Student: How can a binder cover exposed nonpolar side chains while also satisfying the charges and backbone groups around them? That is the problem at this site, formed from helices and a long loop, on the crAss001_48 related protein from Pseudomonas.

Target sequence: MRSKLADAAAPHPIAGDISHYPPHQQRVLIEYVELGDKLNKLNGFLETDLFKSLSAAEQERMTVQRGAMGDYHGVLADRIAAFGGEA

Starting minibinder: SKKEAKKILKKLIKKFKKLEESESEKNKKEILEEIVELIAELIYEFFEEGLLSKKEANIFLQALRLAAKEGYFEAVRKILEQVILMPKIRKKQ

Here is the predicted structure of the unmutated complex.
């Protein structure tokens, strides 16, 4: 049986074929996934009692960090949305 | 439908358990291929139910295809987790 991994990721009606994207656009996709993972972990930590036990200054710094990561994540999403030549 | 999404999620839980229990690289690759198929279907179901926007669904499908093509298996798990959490984040906001 041929590998189903590539077939399983075949285009759905709402997505184009990304196999022809240049390497730098592929890196943006990977960066989006990695940043999203880190952002989810940070969001989870900010809800813990351990976070709440940190100094007020450190709590503020980490909250600012979450904001910066979220903004960056949003920019990566916008760049990905433009890959198909979106005007 | 919500019922279809729950079916897919149950299958994914079983497949990830089988992946963890597998001793064969060949079996692991086959199980991962099945996982990728199920995640793609979950993304489509979430889009049709309005739980993911068109933009979000397109991004996740593109990332999933790349991860599958290039063998970035850790990214596959991370994509699933983000797909599941995105609707909950939007509801909270």
């Amino acid at each position: 049986m041929r590998s189903k991994l590539a077939d399983a990721a075949a285009p759905h009606p709402i997505a184009g074929d990304i196999s022809h994207y240049p390497p730098h656009q592929q890196r943006v996709l990977i960066e989006y996934v990695e940043l999203g993972d880190k952002l989810n972990k940070l969001n989870g930590f900010l809800e813990t009692d351990l976070f709440k036990s940190l100094s007020a200054a450190e709590q503020e710094r980490m909250t600012v960090q979450r904001g910066a990561m979220g903004d960056y994540h949003g920019v990566l999403a916008d760049r990905i949305a433009a890959f198909g030549g979106e005007a | 439908s919500k019922k279809e999404a729950k079916k897919i999620l149950k299958k994914l839980i079983k497949k990830f358990k089988k992946l963890e229990e597998s001793e064969s690289e060949k079996n692991k690759k086959e199980i991962l291929e099945e996982i990728v198929e199920l995640i793609a279907e979950l993304i489509y179901e979430f889009f049709e139910e309005g739980l993911l926007s068109k933009k979000e669904a397109n991004i996740f499908l593109q990332a999933l295809r790349l991860a599958a093509k290039e063998g970035y298996f850790e990214a596959v798990r991370k994509i699933l987790e983000q797909v599941i959490l995105m609707p909950k984040i939007r509801k909270k906001q």

Tutor: Every structure and binding effect here is computed, not measured. Each trial edits the binder and is compared with the parent, the best design so far.

Student: What do p.Ile39Leu and p.Ala75Ile do together?

Tutor: Predicted affinity increases, and both edits are carried forward. In binder helix 4, Ala75 only grazes target Val33, whereas isoleucine lies against target Ile30, Val33 and Glu34. Position 39, in helix 2, has no consistent target contact with either side chain. Fuller nonpolar coverage is a plausible reason, but neither edit is tested alone.

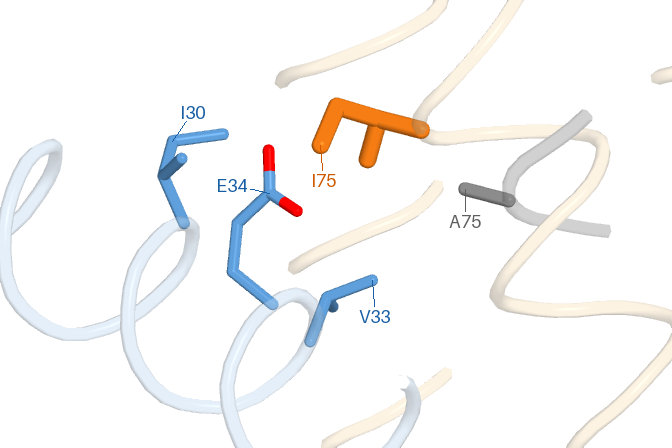
The p.Ala75Ile edit near target Ile30, Val33 and Glu34, with the old side chain gray, the new one orange and target residues blue. In every panel, a dashed line is a polar contact in that particular model; the text counts only contacts that most of the models share.

Student: What about p.Glu37Arg with p.Glu45Ser, in helix 2?

Tutor: The pair is predicted to be neutral, so the parent stays. Binder Glu45's salt bridge to target Arg2 disappears, while one forms between binder Arg65 and target Asp17. Position 37, previously unengaged, just brushes target Ala8. The gains and losses may offset each other.

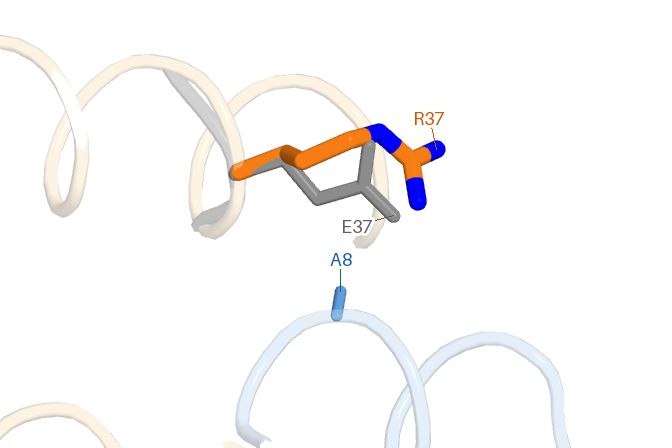
The p.Glu37Arg edit near target Ala8, with the old binder superimposed on the new pose.

Student: How does p.Ile59Pro fare in helix 3?

Tutor: It ranks better and becomes the parent. Proline meets the same target residues as isoleucine: Tyr32, Ala77 and Ile80. Elsewhere, binder Glu37 gains a hydrogen bond to the target Leu5 backbone, and binder Ala40 and Tyr44 reach target Leu5 and Pro13, respectively, though some contact with the target's helices is lost. Proline often disrupts helices, but here its rigidity may adjust how the binder sits.

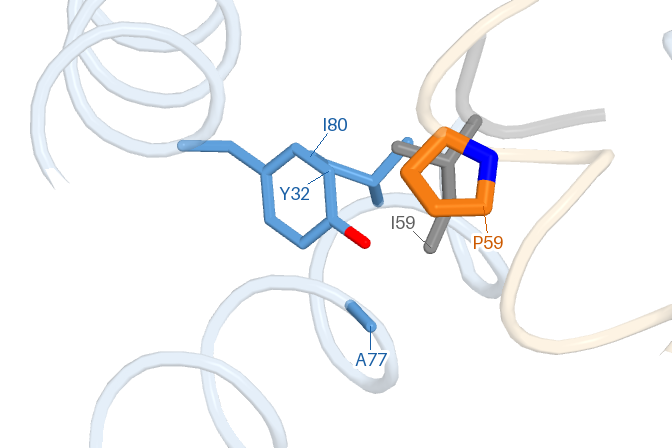
The p.Ile59Pro edit beside target Tyr32, Ala77 and Ile80.

Student: And p.Lys69Phe, farther along that helix?

Tutor: Predicted affinity decreases sharply, and the edit is dropped. Binder Lys69 hydrogen-bonds to the backbone of target Ser19, while the variant cannot be placed reliably. Phenylalanine's side chain cannot donate that bond, and its bulk may suit this polar loop poorly.

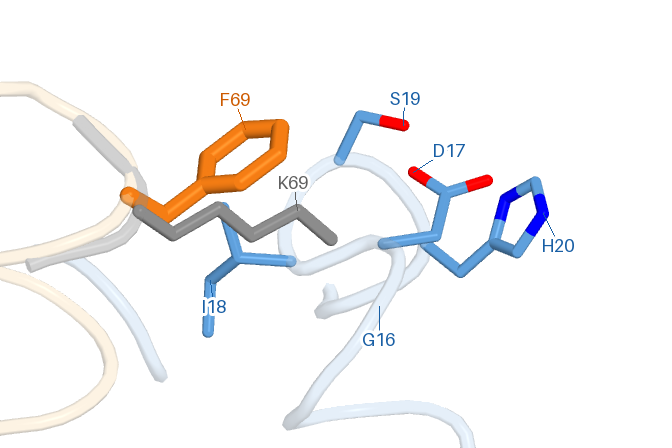
The p.Lys69Phe edit with target Gly16, Asp17, Ile18, Ser19 and His20.

Student: What comes of p.Glu48Tyr with p.Leu66Asn?

Tutor: The ranking hardly moves, and neither is kept. Position 48, in helix 2, has no lasting target contact either way. In helix 3, Leu66 touches target Gln26, Leu29 and Ile30; asparagine exchanges the last for target Tyr21. This patch seems to accept a polar side chain of similar size.

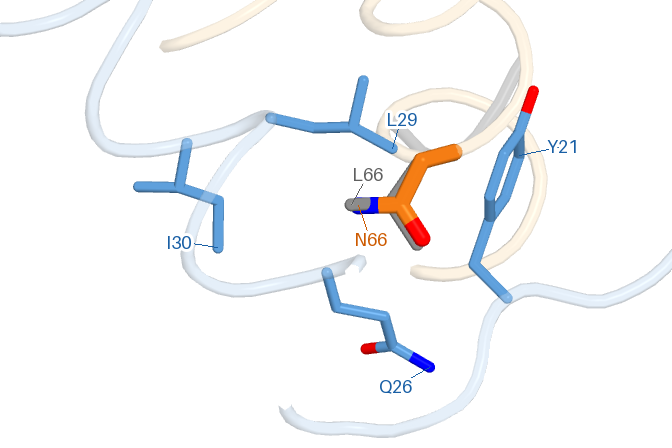
The p.Leu66Asn edit among target Tyr21, Gln26, Leu29 and Ile30.

Student: Suppose p.Glu37Arg comes with p.Ala40Asn?

Tutor: That is a far poorer predicted binder, so the parent stands. In the parent, Glu37 bonds to the backbone of target Leu5 and Ala6, and Ala40 rests against that leucine. The variant has no dependable pose. Since Arg37 is tolerated in an earlier parent, a polar asparagine beside the leucine is the likelier cause, but the edits are not separated.

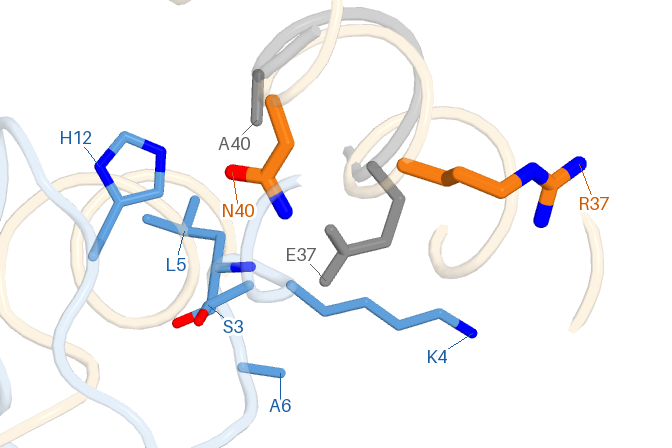
The p.Glu37Arg and p.Ala40Asn variant overlaid on the parent's pose, with target Ser3, Lys4, Leu5, Ala6 and His12.

Student: What happens with p.Leu61Ala?

Tutor: It is predicted to be strongly deleterious and is discarded. From binder helix 3, Leu61 reaches target Leu5, His12, Ile14 and Ala15. With alanine, the complex becomes uncertain, probably because a methyl group cannot fill the space among these loop residues.

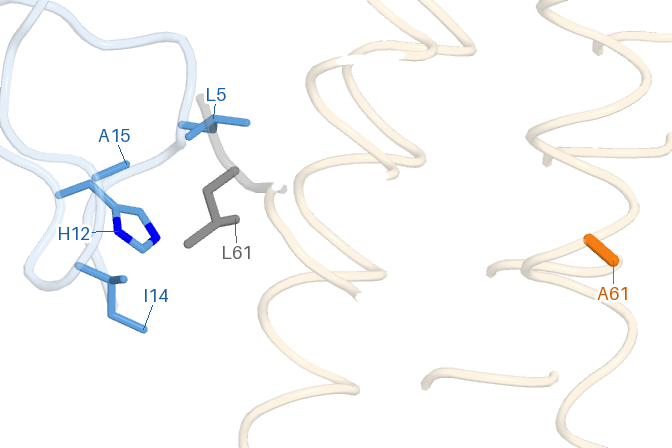
The p.Leu61Ala variant overlaid on the parent's pose, with target Leu5, His12, Ile14 and Ala15.

Student: How about p.Tyr44Asp plus p.Ala57Val?

Tutor: The design ranks worse and is set aside. Binder Tyr44, in helix 2, covers target Pro13 and Ile14, and binder Ala57, in helix 3, also meets that isoleucine. Aspartate only skims target Lys4, and valine finds no regular partner. Binder Phe47 and Asn58 lose their hold on target Ile14 too. Loosening around it may explain the result, with either edit responsible.

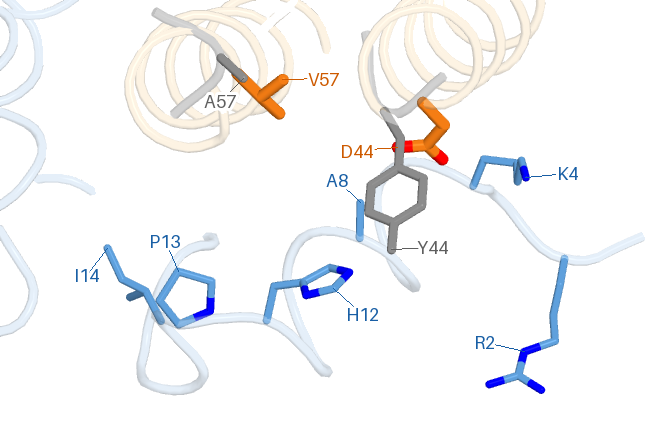
The p.Tyr44Asp and p.Ala57Val edits with target residues including Lys4, Pro13 and Ile14.

Student: What does p.Lys55Leu do?

Tutor: Predicted affinity decreases greatly, so lysine stays. Early in binder helix 3, it lies along target Gly74 and Ala77 and forms a salt bridge with target Asp78. The leucine variant has no trustworthy placement. It offers hydrocarbon without charge, which suggests that the ion pair matters.

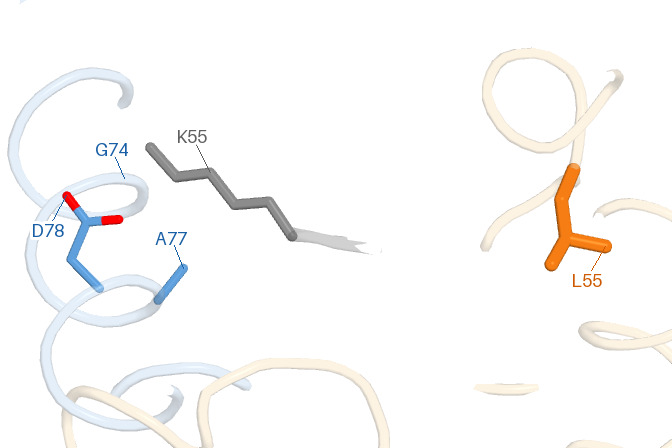
The p.Lys55Leu variant overlaid on the parent's pose, with target Gly74, Ala77 and Asp78.

Student: And p.Tyr44Ser alone?

Tutor: It ranks about level with the parent, which is retained. Tyrosine's contacts with target Pro13 and Ile14 give way to a glancing touch on target Ala9, and the binder shifts. The ring therefore looks dispensable. The earlier setback with p.Tyr44Asp may instead reflect the negative charge or the accompanying valine.

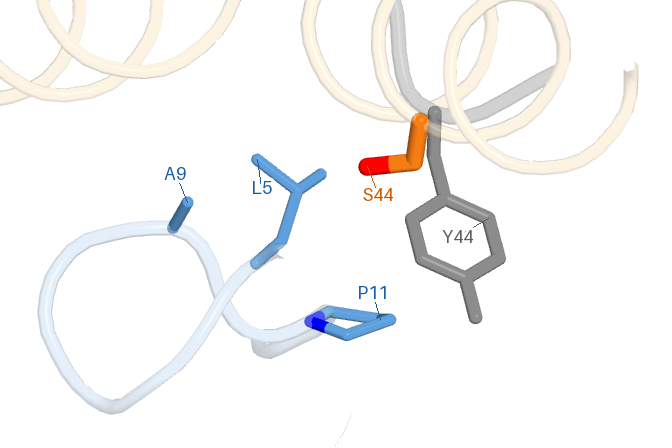
The p.Tyr44Ser edit near target Leu5, Ala9 and Pro11, with the old binder superimposed on the new pose.

Student: What follows from p.Ala40Leu with p.Gln62Ile?

Tutor: The result is a poorer predicted binder, and both are dropped. In binder helix 3, Gln62 hydrogen-bonds to target Tyr21 and the target Ile80 backbone; isoleucine only leans on target Tyr21 and Leu29. Position 40 switches from target Leu5 to Ile14 as the binder repositions. Lost hydrogen bonds, added bulk or both could be responsible.

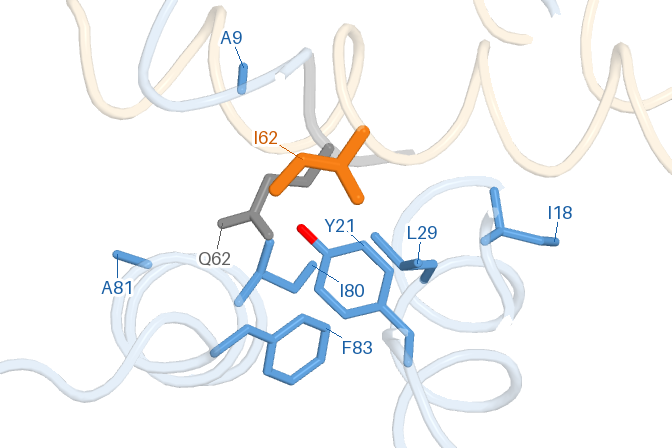
The p.Gln62Ile edit with target residues including Tyr21, Leu29 and Ile80.

Student: How is p.Ala57Glu judged?

Tutor: It ranks far worse and is not kept. Binder Ala57 sits against target Ile14, and no convincing complex emerges with glutamate. A longer, charged side chain probably fits badly beside that nonpolar residue.

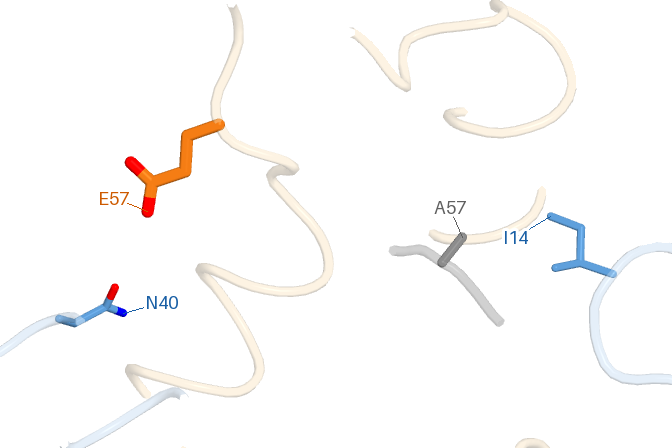
The p.Ala57Glu variant overlaid on the parent's pose, with target Ile14 and Asn40.

Student: What about p.Glu37Tyr?

Tutor: Predicted affinity is essentially unchanged, as is the parent. Tyrosine gives up glutamate's contacts with target Lys4, Leu5 and Ala6. Binder Ala40, Leu61 and Leu64 also lose target Leu5, while binder Tyr44 gains target His12. The contacts do not explain why this costs so little.

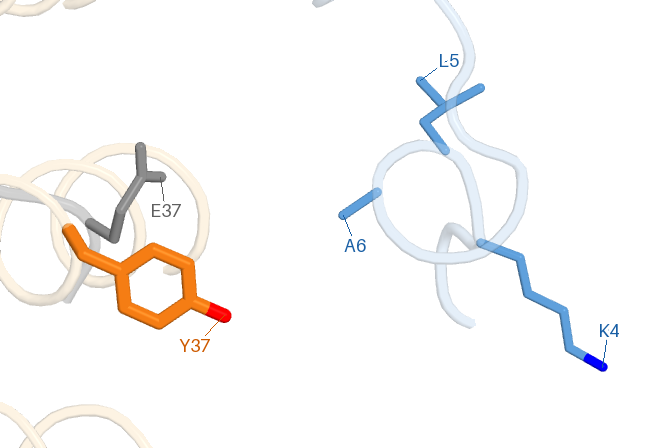
The p.Glu37Tyr edit near target Lys4, Leu5 and Ala6.

Student: And p.Lys54Val, early in helix 3?

Tutor: This edit is predicted to be neutral and is not adopted. Binder Lys54 scarcely reaches target Ile14, and valine has no persistent contact. Some loop contacts elsewhere fade without evident cost. Unlike its neighbor Lys55, this lysine has no salt bridge with the target to lose.

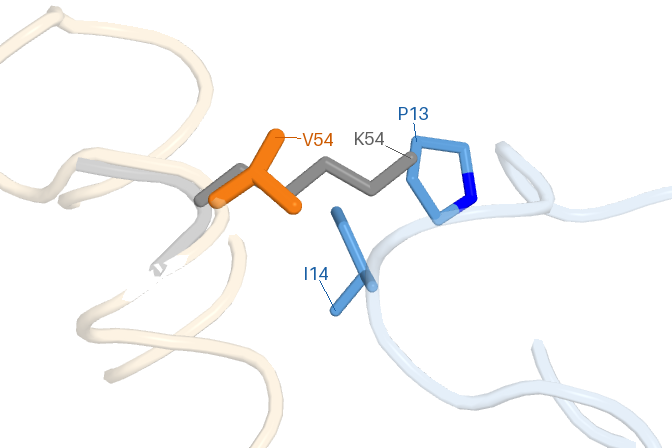
The p.Lys54Val edit near target Pro13 and Ile14.

Student: What do p.Ala57Thr and p.Leu61Thr do together?

Tutor: Predicted affinity decreases steeply, and the parent remains. Both original side chains touch target Ile14, but the variant's placement is unresolved. Threonine is polar, branched near the backbone and less favorable in helices. Other edits at each position rank far worse alone, so either could contribute.

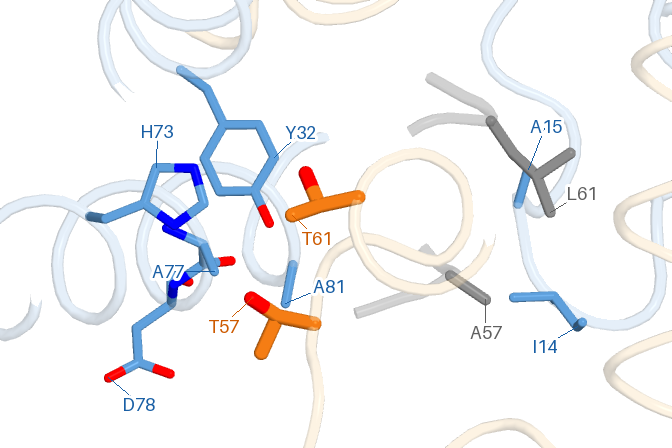
The p.Ala57Thr and p.Leu61Thr variant overlaid on the parent's pose, with target residues including Ile14, Ala15 and Tyr32.

Student: How does p.Leu64Gln turn out?

Tutor: It is a much poorer predicted binder and is rejected. Leu64, in binder helix 3, contacts target Leu5; glutamine does not stay engaged. The binder moves, and its Glu37 and Asn58 lose hydrogen bonds to the target backbone. Because p.Glu37Tyr sheds the same leucine contact harmlessly, the cause may instead be a polar group disturbing the binder's packing or seating.

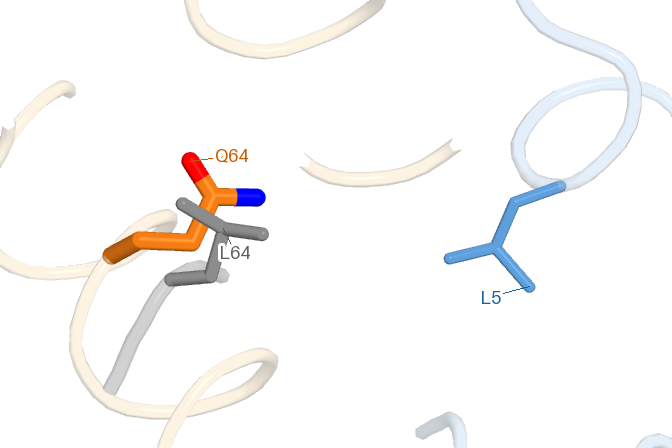
The p.Leu64Gln edit near target Leu5.

Student: Which design is best overall?

Tutor: The one carrying p.Ile39Leu, p.Ile59Pro and p.Ala75Ile. It ranks far better than the start, and its interface is confidently predicted.

Final sequence: SKKEAKKILKKLIKKFKKLEESESEKNKKEILEEIVELLAELIYEFFEEGLLSKKEANPFLQALRLAAKEGYFEIVRKILEQVILMPKIRKKQ

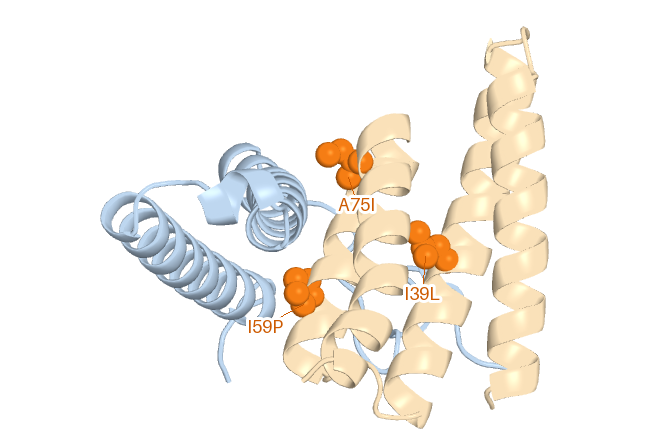
The final complex, with the target pale blue, the binder pale orange and side chains that differ from the start as orange spheres.

Student: So what does this target want from a binder?

Tutor: The predictions favor an interface centered on binder helix 3. Facing the target loop around Leu5 and Ile14, they favor a small nonpolar residue at binder position 57 and leucines at 61 and 64. Against the target's helices, they favor proline at 59 and probably isoleucine at 75, although that arrives together with leucine at 39.

They also favor matched polar partners: binder Lys55 for target Asp78, binder Lys69 for the target Ser19 backbone and, less certainly, binder Gln62 for target Tyr21. Binder Arg65 bonds to the loop backbone and binder Lys78 pairs with target Glu34 and Asp37, but neither is tested.

Binder positions 37, 44, 54 and 66 appear to tolerate some change. The edits to avoid, by these predictions, are those that shrink Leu61, put charge or polarity at 57 or 64, or replace Lys55 or Lys69 with hydrocarbon side chains. Enlarging binder Ala40 is suspect too, though it is only seen alongside other edits.